# Shaping a nanobody against Leptospira FlgA

The target was the flagella basal body P-ring formation protein FlgA C-terminal domain-containing protein of Leptospira interrogans.

Target sequence: MHIDWTIKDSKHEKVLSTFRIFSKGRDFIPEAVVRSVSKILASIPPSGSVLKVKDEDLIVNVGALDGLKKGSKIQIYNSSGKSGEATIEEIDYFLSRAVPDNGINGLKTISEGDRIFWKR

Starting nanobody, numbered sequentially along the chain: EVQLVESGGGVVQPGGSLRLSCAASGFAIGDVASYWYRQAAGIERELIATIYISGRTNYVDSVKGRFTISRDNSENTMYLQMNSLRAEDTGLYYCAREEGFLSDGKYWGQGTLVTVSS

Backbone model:
């Protein structure tokens, strides 16, 4: 028996993760649920939001304590889909400065409140 | 007190070059991101170049390959080398630094006028 999971950010139309859980035995439903929850929590990619769109770049509400590093690539999404890509240039504990990869023109499609995601 | 003073503006022929300077006082130029903006008559001030603490630079498309932002931390001064100047580059040039990470505000210099004309 298996359960297929799709984890989605419904507000920003982004599929975050997909995976399948296998379980068997007489208690397979409770075991599959527990293993599914553990896998769901482990498979949610790190995320945050655009706090501020400046003339030159972005401030995001995630920093070193969230696992970001200078040079980290982030993907940015709004309710219509992907709105941009940026690279972390300066980092604080809870905040970071992100520079759009296509320069100042990349800011035109990004708004405060857009969701960001990155890979560890 | 945070101050920024631009210099090096003037009249130059098309195809010519100018080097602008931005002398900083009250802070170390290498400790903050710093910017060059320009303003032509009748339009809003536009960002043209950025230099980050790391030394990474960024430019608007209209000046890429022609303008170079740099700084000298020992002189506490930022520069804009402008080559292959065109009539559309005419305007007031400002250096700036941000007030803070989340702030919309900037510290501005007074501006230096660049006129590209034959």
């Amino acid at each position: 028996m298996h359960i297929d999971w799709t984890i989605k950010d419904s507000k920003h139309e982004k599929v975050l993760s997909t995976f399948r859980i296998f379980s068997k035995g007489r208690d397979f439903i409770p075991e599959a649920v527990v293993r599914s929850v553990s896998k769901i929590l482990a498979s949610i990619p790190p995320s945050g939001s655009v706090l501020k769109v400046k003339d030159e770049d972005l401030i995001v509400n995630v920093g070193a304590l969230d696992g970001l590093k200078k040079g980290s690539k982030i993907q940015i999404y709004n309710s219509s889909g992907k709105s941009g890509e940026a690279t972390i240039e300066e980092i604080d504990y809870f905040l970071s400065r992100a520079v759009p990869d296509n320069g100042i023109n990349g800011l035109k499609t990004i708004s405060e409140g857009d969701r960001i995601f990155w890979k560890r | 007190e945070v101050q920024l003073v631009e210099s090096g503006g003037g009249v130059v022929q098309p195809g010519g070059s100018l080097r602008l300077s931005c002398a900083a006082s009250g802070f170390a130029i290498g400790d903050v991101a710093s910017y060059w903006y320009r303003q032509a008559a009748g339009i809003e001030r536009e960002l043209i170049a950025t230099i980050y603490i790391s030394g990474r630079t960024n430019y608007v498309d209209s000046v890429k390959g022609r303008f170079t932002i740099s700084r000298d931390n020992s002189e506490n001064t930022m520069y804009l080398q402008m080559n292959s100047l065109r009539a559309e580059d005419t305007g007031l040039y400002y250096c700036a630094r941000e007030e803070g990470f989340l702030s919309d505000g900037k510290y501005w210099g007074q501006g230096t006028l660049v006129t590209v004309s034959s």

All structures and effects on binding were computed from a model's assessment of the interface, not measured.

## CDR2 and the CDR3 loop

The first mutant changed the binder's N to V at position 58, in CDR2, where asparagine only grazed target V99 and G103. The mutation was predicted to be beneficial, and this mutant replaced the starting design as the reference, the best design so far. V58 rested against target I104, suggesting that a new hydrophobic contact outweighed the loss of a hydrogen bond from binder Y35 to target E56.

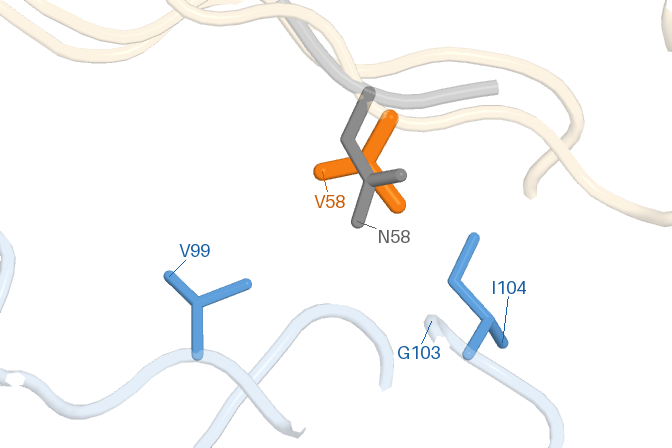
N to V at position 58, with the old side chain gray, the new one orange, and target V99, G103 and I104 blue. Each close-up shows one of several predicted models, with close polar atoms joined by dashes; the text goes by what most predictions agree on, which may be fewer bonds.

Three CDR3 mutations came together: G to N at position 100, F to Y at position 101 and K to H at position 106. G100 and F101 made backbone hydrogen bonds to target K54, F101 lay against target I59, L95, S96 and R97, and K106 formed a salt bridge with target E56. The predicted effect was neutral, so the reference stood. Y101 gained a hydrogen bond to target E90 but lost S96, while H106 held target E56 by a hydrogen bond instead. Gains and losses may have cancelled.

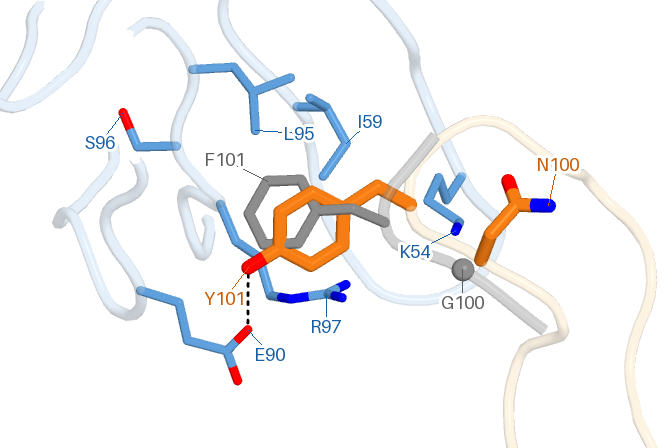
F to Y at position 101 and G to N at position 100, with target K54, I59, E90 and R97.

The next mutant combined R to K at position 56, F to W at position 101 and G to Y at position 105. R56 touched target V99 and formed a salt bridge with E89, F101 occupied the patch around target I59 and L95, and G105 had no lasting contact. Computed binding went up, and all three mutations entered the reference. K56 still touched target E89 without the salt bridge, and Y105 found no stable partner. W101 kept the old contacts and reached target E90, I91 and D92. Its larger ring was a plausible source of the gain, although this mutant did not isolate it.

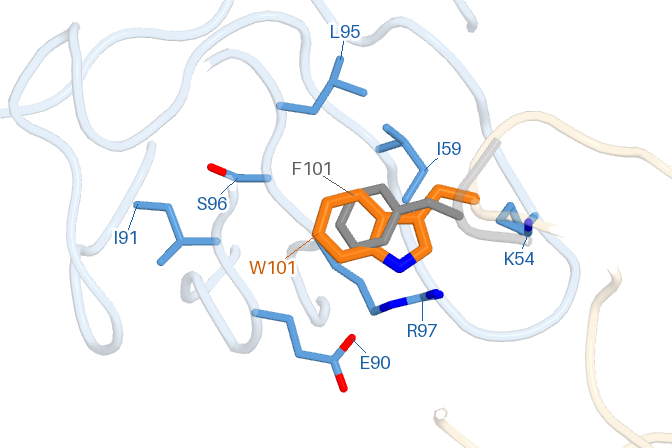
F to W at position 101, with target I59, E90, I91, L95 and R97.

L to I at position 102 altered a CDR3 side chain that leaned on target L51 and I59. This was predicted to be neutral and was not kept. I102 retained only target L51, so the contact with I59 seemed dispensable here.

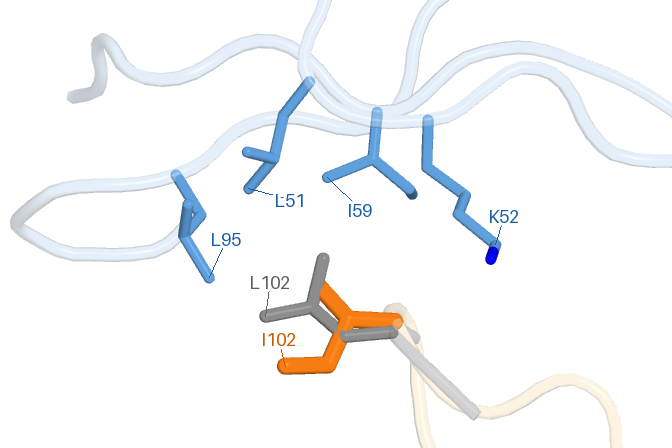
L to I at position 102, with target L51, K52, I59 and L95.

Another mutant carried K to R at position 56, G to E at position 100 and W to I at position 101. K56 touched target E89, the G100 backbone bonded to target K54, and W101 covered the broad patch around target I59 and L95. Computed binding went down sharply, and the reference stayed. R56 recovered its salt bridge, but E100 only brushed target K54, and the I101 side chain reached just I59 and R97. Losing the aromatic surface was a likely cost, though the new negative charge may also have contributed.

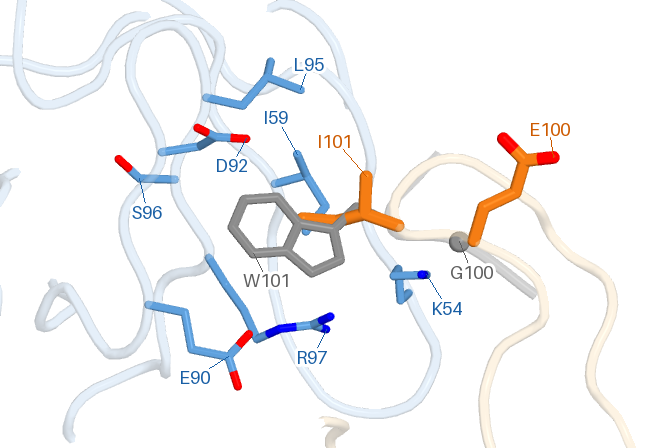
W to I at position 101 and G to E at position 100, with target K54, I59, L95 and R97.

## CDR1 and the contacts with charged target residues

Y to G at position 35, S to L at position 54 and S to R at position 103 spanned all three CDRs. Y35 lay against target E56, S54 hydrogen-bonded to target E89, and S103 lightly touched target K52 and K54. The predicted effect was strongly negative, and none was kept. The binder could not be placed reliably, so its contacts offered no explanation. Removing a ring, losing a hydroxyl and bringing arginine near lysines were all possible costs.

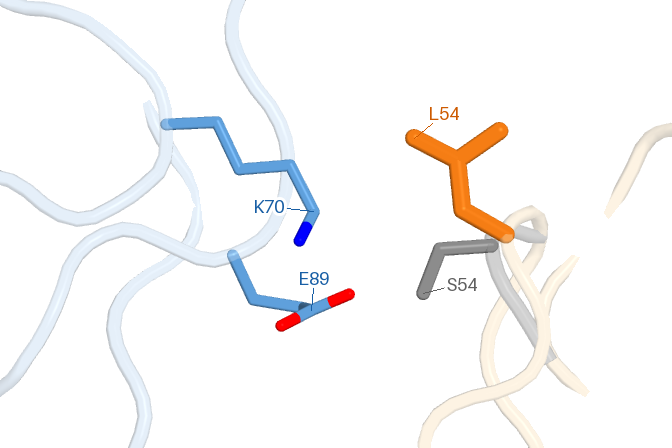
S to L at position 54, overlaid on the reference pose, with target K70 and E89.

G to S at position 30 changed a CDR1 residue with no persistent target contact. Computed binding held level, and the reference kept glycine. Serine likewise found no partner, probably because this position lay outside the interface.

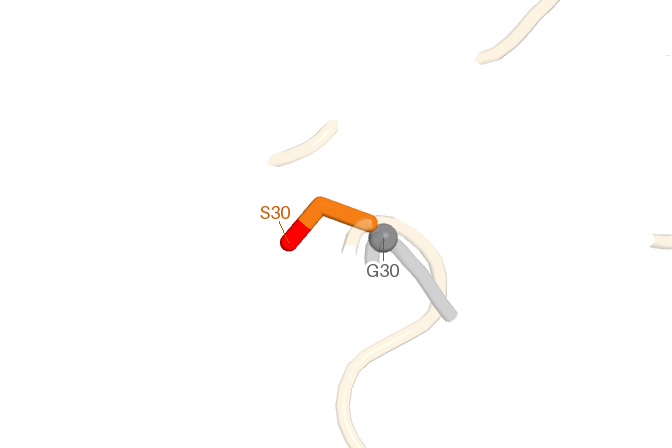
G to S at position 30, with no target residue near enough to draw.

In CDR3, D to W at position 104 replaced the salt-bridge partner of target K52. The mutation was predicted to be strongly deleterious and was dropped. W104 scarcely reached that lysine, suggesting that the charge pair mattered and that bulk could not replace it.

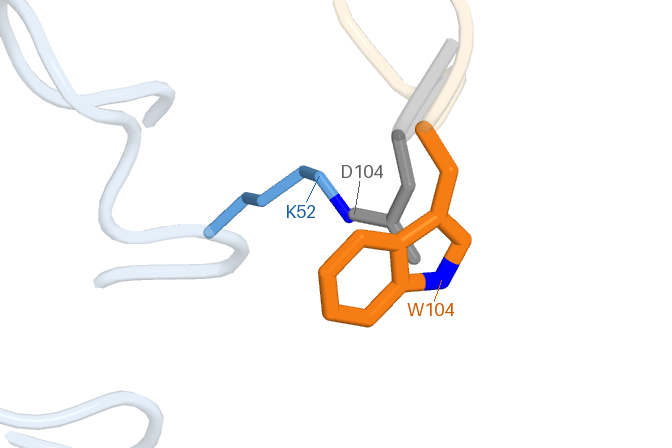
D to W at position 104, with target K52.

In CDR2, I to R at position 53 replaced a residue that rested on target E90 and made a backbone hydrogen bond to it. The predicted effect was neutral, leaving the reference unchanged. R53 kept only the backbone bond and formed no salt bridge, so the side chain apparently contributed little.

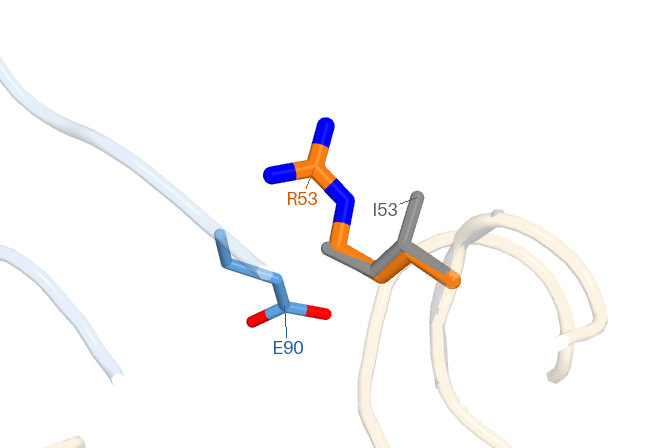
I to R at position 53, with target E90.

G to N at position 100 was then made alone, where glycine had a backbone hydrogen bond to target K54. The predicted effect was positive, and this mutant became the reference. N100 itself only skimmed target K54, but contacts shifted elsewhere. Binder Y35 gained hydrogen bonds to target E56 and R97, and binder L47 settled against target D55. Meanwhile, binder Y37 lost its hydrogen bond to target E56, binder I53 its packing against target E90, and binder E98 its salt bridge with target K54. The benefit was probably indirect, perhaps through a change in loop shape.

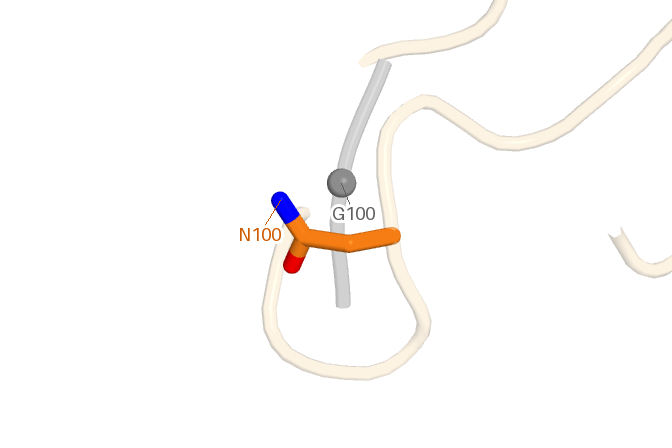
G to N at position 100, with the earlier binder overlaid on the new pose and no target residue near enough to draw.

## The aromatic residues and their neighbours

T to R at position 50 was combined with W to K at position 101 and S to Y at position 103. T50 grazed target E56 and I104, W101 spread over the patch around target I59 and L95, and the S103 backbone bonded to target K54. Computed binding fell steeply, and the mutant was set aside. No trustworthy arrangement of the complex emerged. Lysine seemed a poor substitute for a broad ring, but its effect could not be separated from those of the two enlarged side chains.

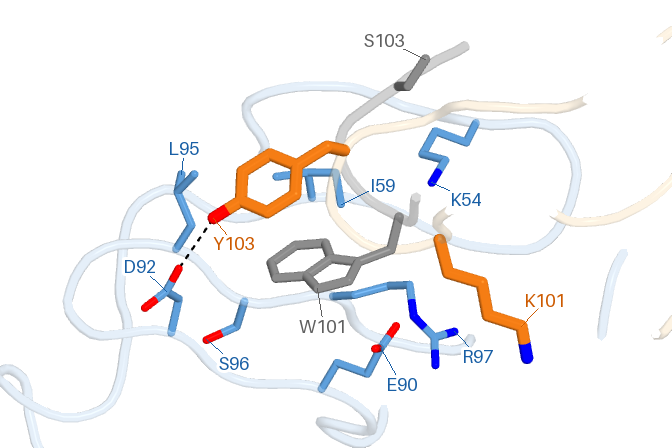
W to K at position 101 and S to Y at position 103, with target K54, I59, L95 and R97.

The next mutant carried Y to N at position 52, I to L at position 53 and E to Y at position 98. Y52 hydrogen-bonded to target D57 and lay against E89, R97 and V99, while I53 just reached target E90. E98 formed a salt bridge with target R97, despite sitting near the target's acidic E56 and E90. The combination was predicted to be highly deleterious and was discarded. Its placement was too uncertain to read contacts, though removing two partners of target R97 may have been costly.

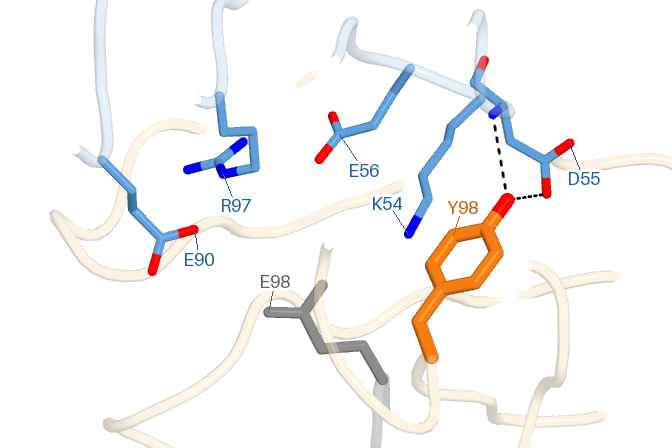
E to Y at position 98, with target K54, E56, E90 and R97.

Y to H at position 35 came with I to K at position 53 and Y to L at position 59. Y35 hydrogen-bonded to target E56 and R97, whereas I53 made only glancing contact with target E90, as did Y59 with target G103 and I104. Computed binding was about the same, and the reference stood. H35 stayed against target E56 without either hydrogen bond, K53 and L59 remained marginal, and binder D61 lost its backbone bond to target N105. These bonds appeared dispensable in this combination.

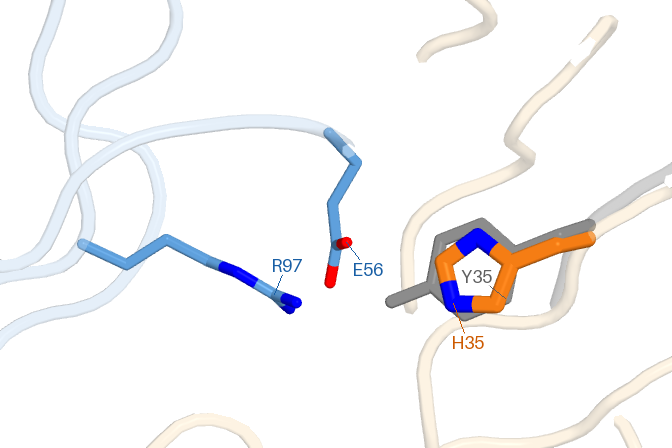
Y to H at position 35, with target E56 and R97.

W to F at position 101 restored the starting residue where tryptophan touched target I59, E90, D92, L95, S96 and R97. The predicted effect was strongly negative, so tryptophan stayed. F101 kept the backbone bond to target K54 and much of the patch, but no longer reached E90 or D92. Binder Y35, L47 and K56 also lost contacts with target R97, D55 and V99, respectively. Binder D61 gained a hydrogen bond to target N105, and binder E98 a salt bridge with target K54, evidently without compensating. This single mutation isolated the value of tryptophan in this reference, probably owed to its wider reach.

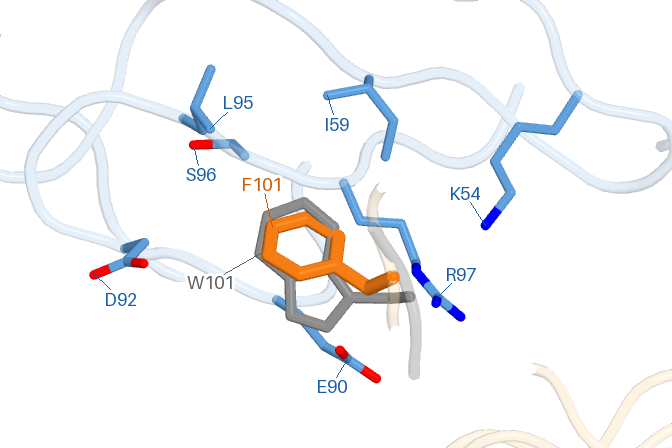
W to F at position 101, with target I59, E90, D92, L95 and R97.

Within CDR2, T to D at position 50 joined S to K at position 54 and K to T at position 56. T50 lightly touched target E56 and I104, S54 hydrogen-bonded to target E89, and K56 lay along target E89 and V99. Computed binding went far down, and none was carried forward. D50 remained marginal, the new lysine met target K70, and T56 hydrogen-bonded to target E89. Repulsion was a plausible cause, since the mutant put lysine beside lysine and aspartate near glutamate.

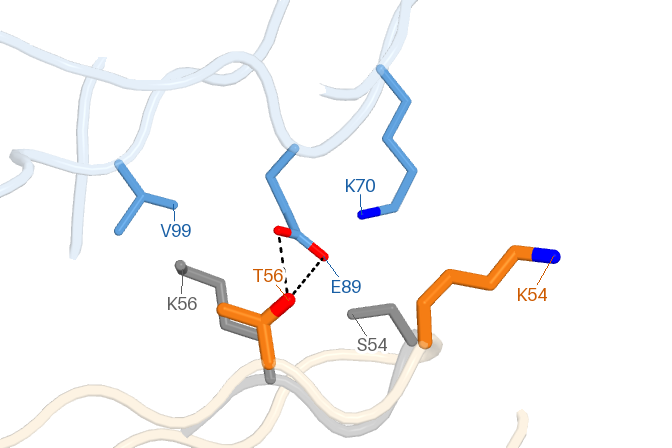
K to T at position 56 and S to K at position 54, with target K70, E89 and V99.

A to Y at position 33 was made with Y to W at position 52 and W to Q at position 101. A33 brushed target R97, against which both Y52 and W101 rested, and Y52 also bonded to target D57. This mutant was predicted to be severely deleterious and was not kept. It had no dependable modelled position on the target. Losing the ring at 101 probably hurt, and the larger residues may have crowded target R97.

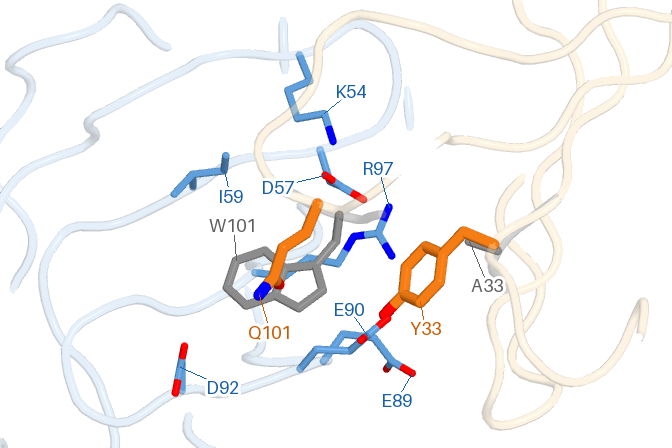
W to Q at position 101 and A to Y at position 33, overlaid on the reference pose, with target D57, I59, E90 and R97.

## The whole interface

The best design carried V58, K56, W101, Y105 and N100, and its computed binding was far above that of the start.

Final sequence: EVQLVESGGGVVQPGGSLRLSCAASGFAIGDVASYWYRQAAGIERELIATIYISGKTVYVDSVKGRFTISRDNSENTMYLQMNSLRAEDTGLYYCAREENWLSDYKYWGQGTLVTVSS

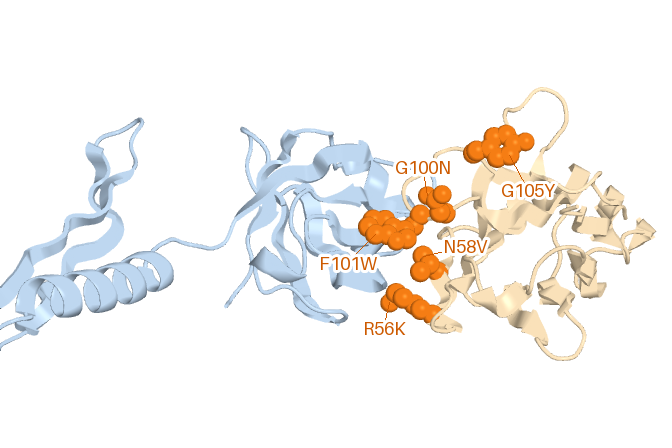
The final complex, with the target pale blue, the binder pale orange and the side chains that differ from the start as orange spheres.

The predictions most clearly favored tryptophan at binder position 101, stretching from target I59 and L95 to E90 and D92, and an acidic residue at 104 facing target K52. They also favored a small hydrophobic valine at 58 against target I104, and asparagine at 100 when next to binder W101.

The favored design retained binder Y52 and E98 around target R97, and a small hydrogen-bonding serine at 54 facing target E89, although these were changed only in combinations. Binder K56 and Y105 were never shown to help alone, while positions 30, 53 and 102 tolerated the single mutations tried. The predictions argued against shrinking the ring at 101 or trading the charge at 104 for bulk and, less certainly, against placing like charges beside target K70 or E56.